Interviewer: The target is an acetyltransferase from Idiomarina xiamenensis, possibly a single domain of it: MVTTPRDWQIDVVGEPQQSDLEQLRRGLRQYNDEQAGSWPRQELACFVRAEDGRVLGGVYGRITFAWLHVEWLWVGAELRGQGIASDLLKRLEQHAKEHLQASNGYLETASFQALGFYKKQGYQVFGQLDDMPPGHSCYFLKKAL

The starting design is a 63-residue minibinder: MSKSKLLIIVIIYKTYDEDGNLIEEKIYEFGRDGIQYDIYIKYDKDGNILEKTVKAERRKKSQ

A model of the two together, with the target as the first chain:
């Protein structure tokens, strides 16, 4: 028996329409702007390329509420061991700070990835999820830029 | 035995409006011929280029 005194319904969908998702995103963004002011969505990346244009390594991040979220960092095998990953990350951080008003950075990395590397770059662990993936941990790290 | 290594560094910034449209890109590329290219692109809401400027300047060594 359903008693709904209102003119609305609640559904669970397995394949949501993109236009519906966009309406959801807009609503959240409007609310966030009201609470915390307008913060533009910004991305930045730093790539190392071969002369022919192939990407040999890179780092990618987004700016969220004046924080740099480092999402991807990768250096191909032929460039490893040369300080290139460190150089890429430092360039991304410097540009985020100097040009995009980011005062802090954060990231996550799995226990089998590069925890030690990020600690050497000045990141400090502030959180951990176990079994993400199962049998491993995911660490969350932050740094004042 | 080592390969000739010409490495090109590219830094790209993207800014989006509140509707998620790309409105601005800044691209800094250097290592190619020792020249730094500063590229600025501005877009309208439909993704058309409103403005594109390219500045090229020989990068000083050291520092």
């Amino acid at each position: 028996m359903v008693t709904t005194p209102r003119d609305w319904q609640i559904d669970v969908v397995g394949e949501p329409q993109q236009s519906d998702l966009e309406q959801l995103r807009r609503g959240l963004r409007q609310y966030n702007d009201e609470q915390a002011g307008s913060w533009p969505r910004q991305e930045l990346a730093c790539f190392v390329r071969a002369e022919d244009g192939r990407v040999l390594g890179g780092v990618y991040g987004r700016i969220t509420f004046a924080w740099l979220h480092v999402e991807w960092l990768w250096v191909g095998a032929e460039l490893r061991g040369q300080g290139i990953a460190s150089d890429l990350l430092k360039r991304l951080e410097q540009h985020a700070k100097e040009h995009l008003q980011a005062s802090n950075g954060y990231l996550e990395t799995a226990s089998f990835q590069a925890l030690g590397f990020y600690k050497k770059q000045g990141y400090q662990v502030f959180g951990q999820l176990d079994d993400m993936p199962p049998g491993h941990s995911c660490y969350f790290l932050k740094k004042a830029l | 035995m080592s390969k000739s290594k010409l490495l090109i560094i590219v830094i790209i910034y993207k800014t989006y409006d509140e509707d998620g449209n790309l409105i601005e890109e800044k691209i800094y590329e250097f290592g190619r011929d020792g020249i730094q290219y500063d590229i600025y692109i501005k877009y309208d809401k439909d993704g058309n280029i409103l403005e594109k400027t390219v500045k090229a300047e020989r990068r000083k060594k050291s520092q």

Where do they meet?

Designer: Every structure and outcome here is computed, and none is measured in an assay. The binder's first strand lies along a target strand, with binder I8, V10, I12, K14 and Y16 making backbone hydrogen bonds to target R49, F47, A45, E43 and R41, respectively. Between them, binder I9, I11 and Y13 face a surface that includes target C46, V48, R91, H95 and L100.

Interviewer: The first round makes the binder mutations K5H, L7W and E18W. What is the predicted consequence for binding?

Designer: None. In a binder loop, E18 has a backbone hydrogen bond to target R29 but sits near the like-charged D33. W18 instead lies against target R26, R29 and Q30 and hydrogen-bonds to D33. Binder W7 keeps target V48 and adds L56, while H5 only grazes the target. The added contact brings no clear gain, so the start remains the working design.

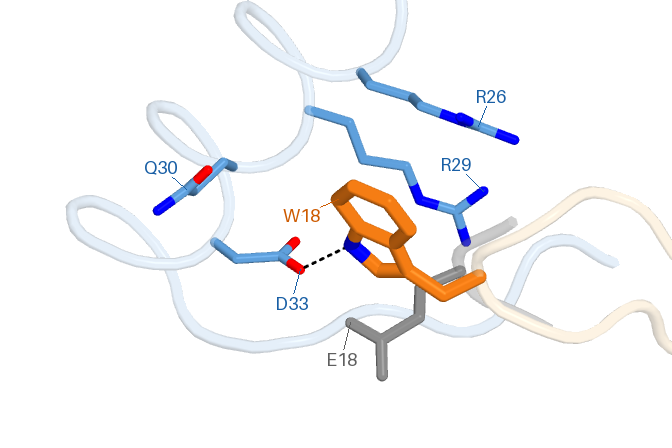
E18W is shown with the old side chain gray, the new one orange, and target R26, R29, Q30 and D33 blue. Only one of the repeated predictions is pictured each time, with dashes for its possible hydrogen bonds; the text goes by what most predictions agree on, which may be fewer bonds.

Interviewer: Is K5D with Y16G predicted to be affinity-enhancing, affinity-reducing or neutral?

Designer: Affinity-reducing. Binder G16 keeps the backbone bond to target R41 but loses the tyrosine's packing against R41 and E43 and its hydrogen bond to E43. The bond from binder T15 to target Q42 also goes. Binder K5 has little contact to lose, so the glycine, a poor strand former, is the likelier cause.

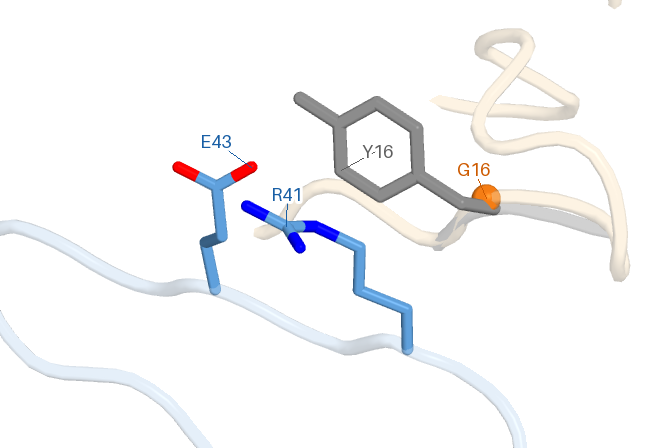
Y16G is shown beside target R41 and E43.

Interviewer: Is modelled binding lower or higher after Y16D alone?

Designer: Lower. Again the backbone bond survives and the tyrosine's side-chain contacts vanish. Binder K14 now rests against target E43, without making up the loss. Aspartate probably suffers both from lacking the ring and from bringing a negative charge near E43.

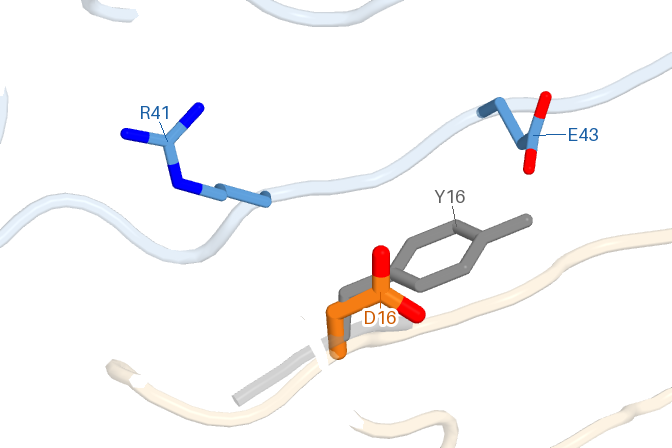
Y16D is shown beside target R41 and E43.

Interviewer: Does I12S weaken or strengthen the predicted grip?

Designer: Neither; it is essentially unchanged. Serine keeps this strand position's backbone bond to target A45 and gives up the isoleucine's contact with F47. That suggests the backbone matters more here than the side chain.

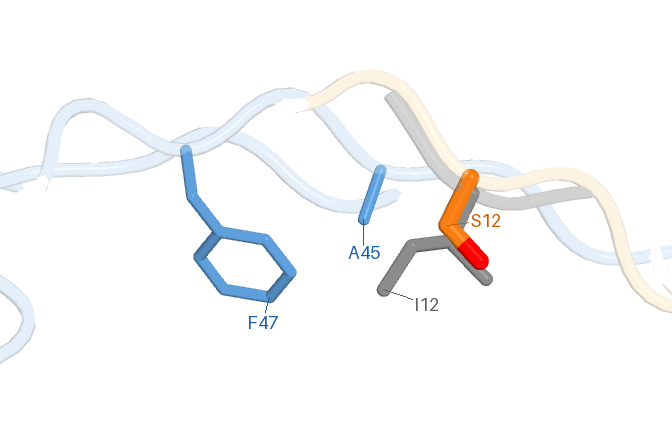
I12S appears with target A45 and F47.

Interviewer: What is the computed consequence of Y13K, Y16R and D19S together?

Designer: A large decline. Beforehand, binder Y13 lies against target H95, H99 and L100, binder Y16 against R41 and E43, and binder D19 forms a salt bridge with R26. The variant cannot be placed reliably on the target, so its contacts offer no explanation, and I cannot single out one mutation.

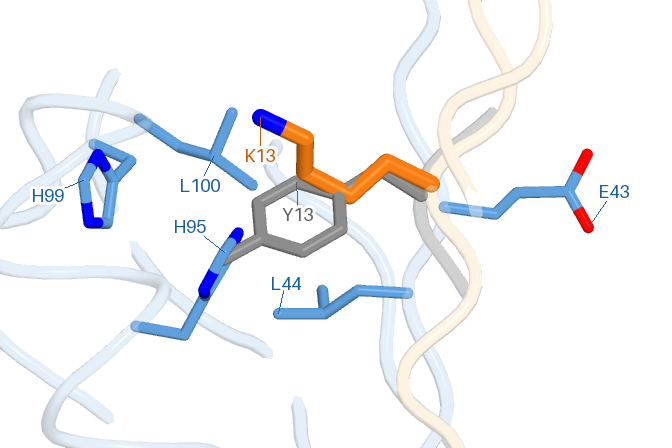
Y13K appears with target E43, L44, H95, H99 and L100.

Interviewer: How would you classify the expected effect of V10R?

Designer: Affinity-reducing. Binder V10 sits mid-strand, pairing its backbone with target F47. With arginine there is no dependable bound arrangement to inspect. A beta-branched valine may support the strand better than a long, charged side chain, but that is an inference.

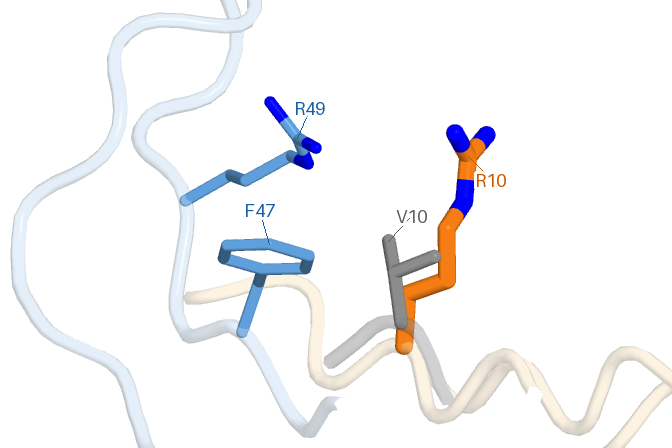
V10R is drawn with target F47 and R49.

Interviewer: Is predicted binding lower or higher after K5E, I12V and Y16R?

Designer: Neither; it is about the same. Binder V12 retains the contacts with target A45 and F47, and E5 has no stable partner. Binder R16 keeps the backbone bond and forms a salt bridge with target E43, which binder K14 also touches, although T15 loses its bond to target Q42. The salt bridge plausibly stands in for the tyrosine in a way glycine and aspartate cannot.

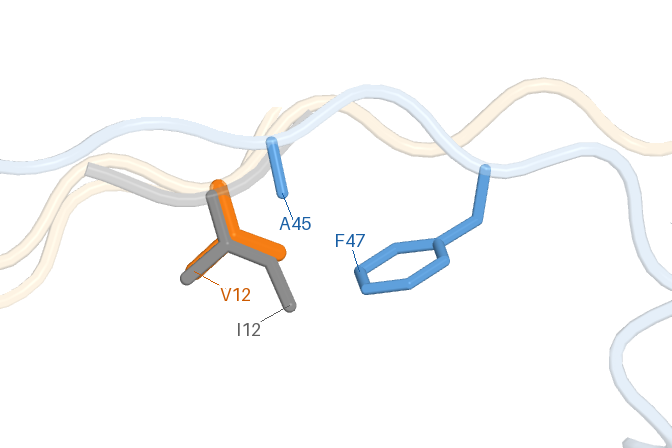
I12V is drawn with target A45 and F47.

Interviewer: Do T15W and F30I weaken or strengthen the modelled grip?

Designer: They weaken it. Like threonine, binder W15 touches and hydrogen-bonds to target Q42, and it also reaches L100. Position 30, on the binder's second strand, has no lasting target contact either way. The contacts don't explain the decline.

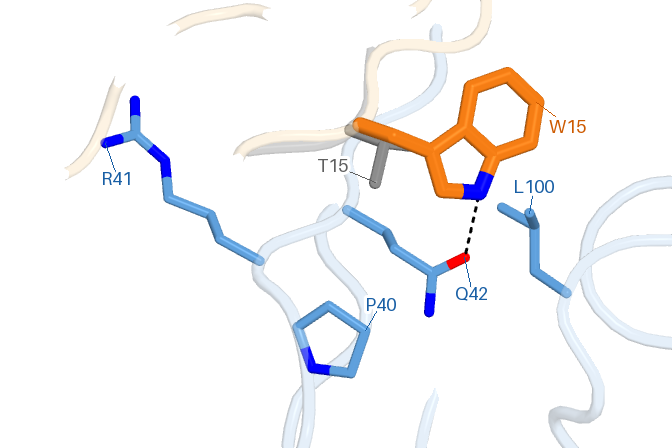
T15W is shown near target P40, R41, Q42 and L100.

Interviewer: What change in binding is predicted for L7F with F30Y?

Designer: None. Binder F7 extends the loop's contact from target V48 to L56 and L79, while Y30 stays off the target. As with tryptophan, a larger hydrophobic residue at position 7 seems tolerated without evident benefit.

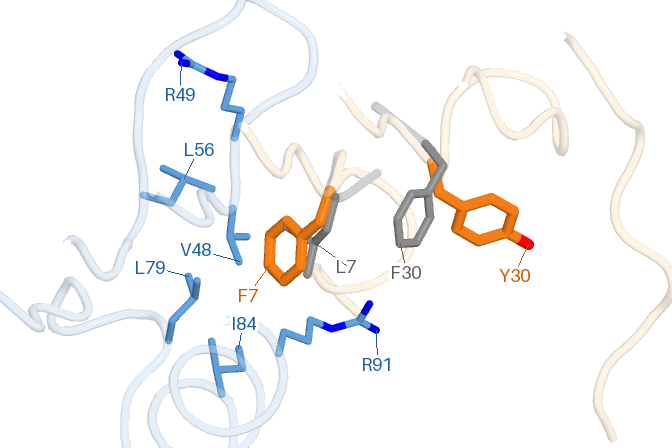
L7F and F30Y are shown with target V48, R49, L56, L79, I84 and R91.

Interviewer: How do the predictions classify K5W, Y13K and F30P?

Designer: Strongly affinity-reducing. No trustworthy bound structure emerges. Of the original residues, only binder Y13 has substantial target contact, around H95. Both rounds with Y13K fare very poorly, but neither isolates it, and proline could also disrupt the binder's second strand.

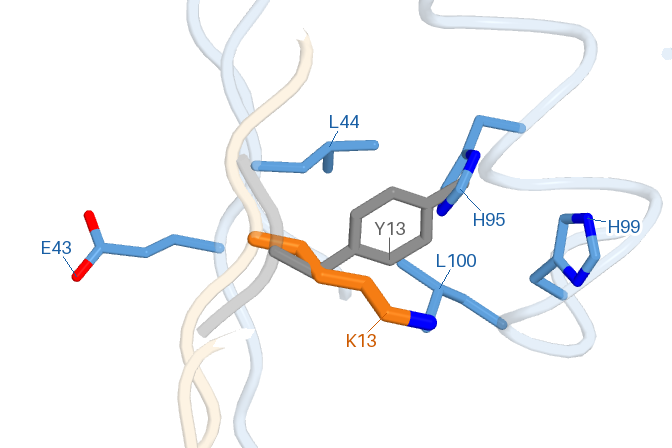
Y13K is drawn among target E43, L44, H95, H99 and L100.

Interviewer: Is computed binding lower or higher after I9E, K14Q and F30Y?

Designer: Lower. Binder I9 normally nestles against target V48 and R91, and binder K14 pairs its backbone with E43. The variant's placement is too uncertain to read new contacts. Since F30Y is tolerated alongside L7F, I suspect the charge replacing hydrophobic I9, though K14Q may contribute. The working design is still the starting sequence.

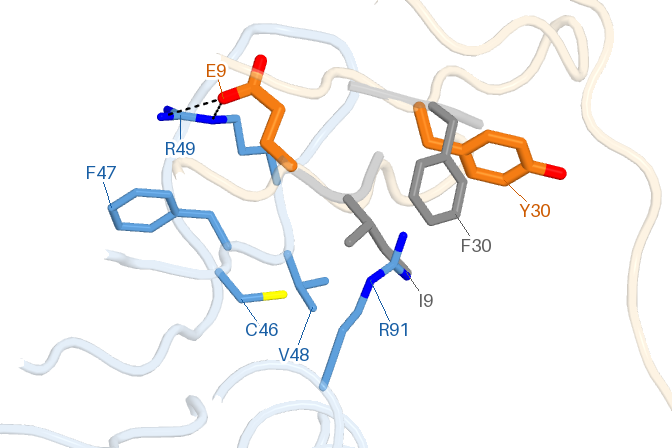
I9E and F30Y appear with target C46, F47, V48, R49 and R91.

Interviewer: Does L6H weaken or strengthen the predicted grip?

Designer: It strengthens it. Leucine in this binder loop simply leans on target E51. Histidine keeps that contact and adds a hydrogen bond, and a polar partner probably suits the carboxylate better than a hydrocarbon does. As the only mutation, L6H earns the credit and enters the working design.

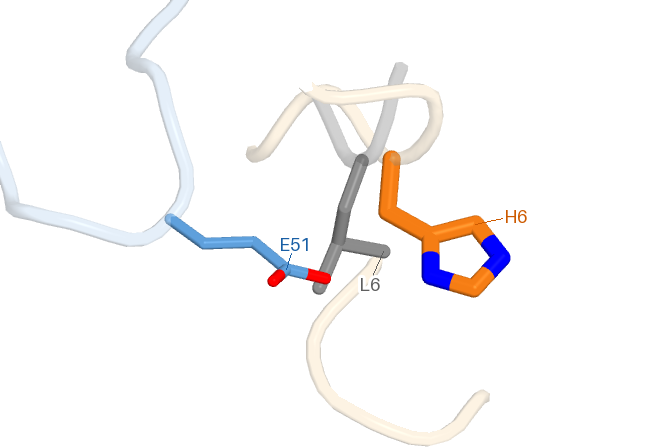
L6H is shown beside target E51.

Interviewer: What is the modelled consequence of adding S4R, Y13Q and G31M?

Designer: Improvement. Binder Q13 keeps the hydrogen bond to target H95 and the contact with L100, giving up the ring's packing against H95 and H99. Binder R4 and M31 make no persistent target contact. Elsewhere, binder H6 gains a backbone bond with target E51, and binder Y28 settles against H95. The slimmer glutamine may make room for Y28, but the mutations cannot be credited separately. All three are carried forward.

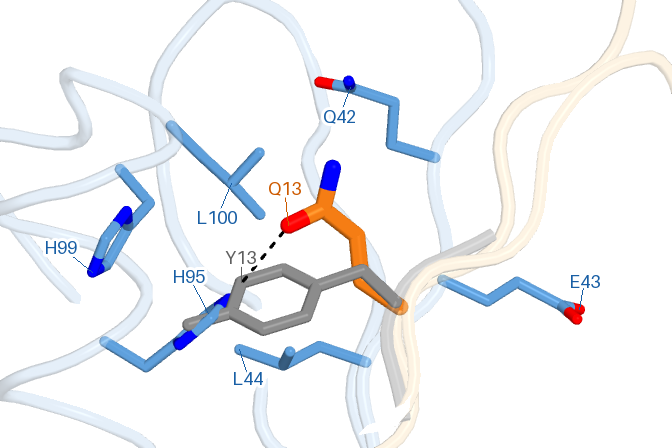
Y13Q is shown with target Q42, E43, L44, H95, H99 and L100.

Interviewer: Is K60D expected to be affinity-enhancing, affinity-reducing or neutral?

Designer: Neutral. Neither residue engages the target from this loop near the binder's end, which probably explains why reversing the charge matters so little. The working design keeps K60.

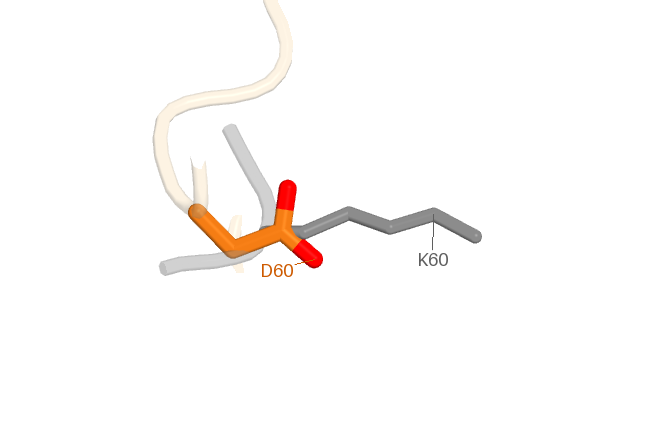
K60D is shown with no target residue close enough to draw.

Interviewer: Is predicted binding lower or higher after L7F with I9D?

Designer: Much lower. Both positions lose their packing against target V48, and position 9 also leaves R91. Binder F7 now pairs its backbone with target R49, and binder D9 with F47, roles that belong to I8 and V10 in the working design. This suggests a local slip in the strand pairing. D9 gains a salt bridge with target R49, but target E51 loses its backbone bond with binder H6 and its contact with I8. Given the earlier tolerance of L7F, the aspartate is the likelier cause.

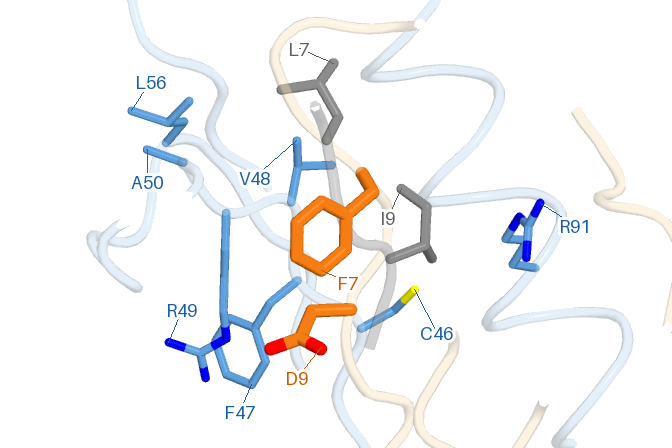
L7F and I9D are drawn with target C46, F47, V48, R49, A50, L56 and R91.

Interviewer: Do R32P and E57S weaken or strengthen the computed grip?

Designer: They strengthen it, and both join the working design. Binder loop position 32 only brushes target E51 before and after, and position 57, on the fourth strand, stays clear of the target. Binder R4 gains a hydrogen bond to the backbone of target Q82, while target E51 loses its backbone bond with binder H6 and its contact with I8. The effect looks indirect, perhaps through proline stiffening the loop, but the contacts don't settle it.

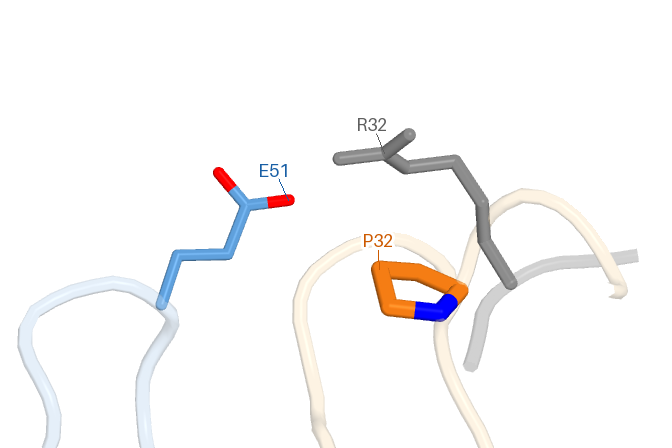
R32P appears beside target E51.

Interviewer: What is the predicted consequence of S2T with I11G?

Designer: Decline. Binder I11 fits against target C46 and H95, whereas glycine only skims A45 and C46. Binder position 2 has no regular contact in either form, so lost packing and a more flexible strand at position 11 are the probable causes.

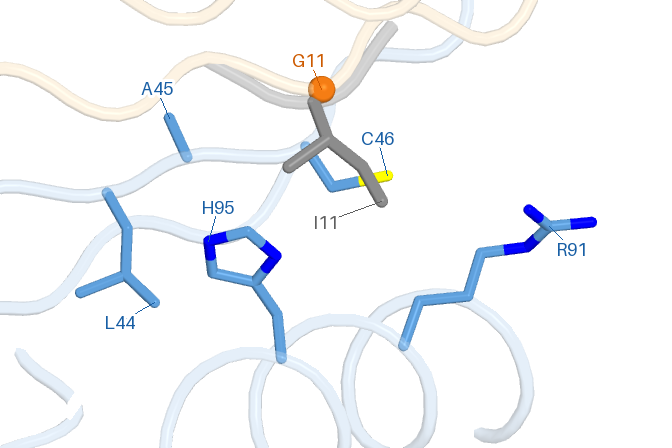
I11G is shown with target L44, A45, C46, R91 and H95.

Interviewer: How do the predictions classify L7R with Q13Y?

Designer: Strongly affinity-reducing. Binder R7 still touches target V48, and the restored Y13 contacts target L44, H95, H99 and L100, keeping the hydrogen bond to H95. Binder H6 regains its backbone bond with target E51, but binder R4 loses its bond to Q82 and binder Y28 leaves H95. A charge beside hydrophobic V48 may be costly, or tyrosine may displace Y28; this round cannot separate the two.

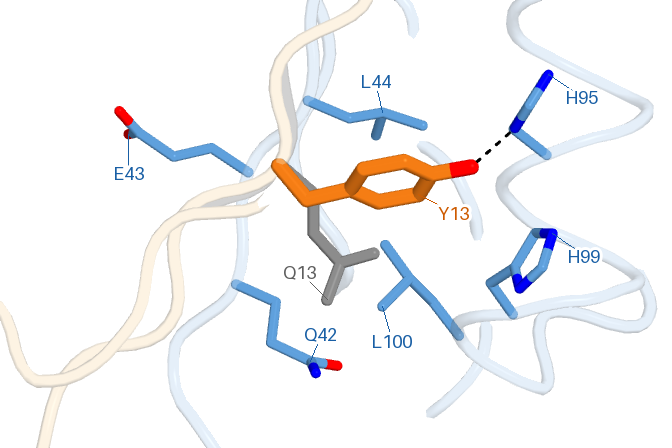
Q13Y is drawn with target Q42, E43, L44, H95, H99 and L100.

Interviewer: Which design comes out best overall?

Designer: The one carrying S4R, L6H, Y13Q, G31M, R32P and E57S: MSKRKHLIIVIIQKTYDEDGNLIEEKIYEFMPDGIQYDIYIKYDKDGNILEKTVKASRRKKSQ

It is predicted to bind far better than the start, and its interface is modelled with confidence. The original strand pairing remains. At one end, binder R4 bonds to target Q82 and forms a salt bridge with D87; at the other, binder E18 and D19 form salt bridges with target R29.

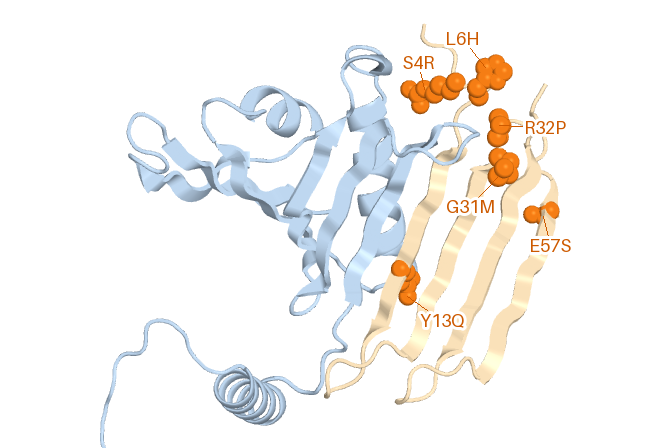
The whole final complex shows the target in pale blue, the binder in pale orange, and side chains that differ from the start as orange spheres.

Interviewer: What does this target want from a binder?

Designer: The predictions favor a strand paired along target R41 to R49, with hydrophobic side chains at binder positions 7, 9 and 11 covering target V48 and C46, and valine retained at 10. They favor histidine at binder position 6 to hydrogen-bond with target E51, and a residue at 16 that engages target E43, either tyrosine or apparently arginine. The best design meets target H95 with binder Q13 and Y28, though glutamine's benefit appears only alongside other mutations. Binder position 12 tolerates smaller residues.

The predictions disfavor arginine at 10 and aspartate at 16. From combined mutations, they also caution against acids at 9, glycine at 11 or 16, lysine at 13 and possibly arginine at 7. Extra aromatic bulk at the edges shows no clear benefit, so they favor preserving the strand and its hydrophobic packing, then matching the polar groups around it.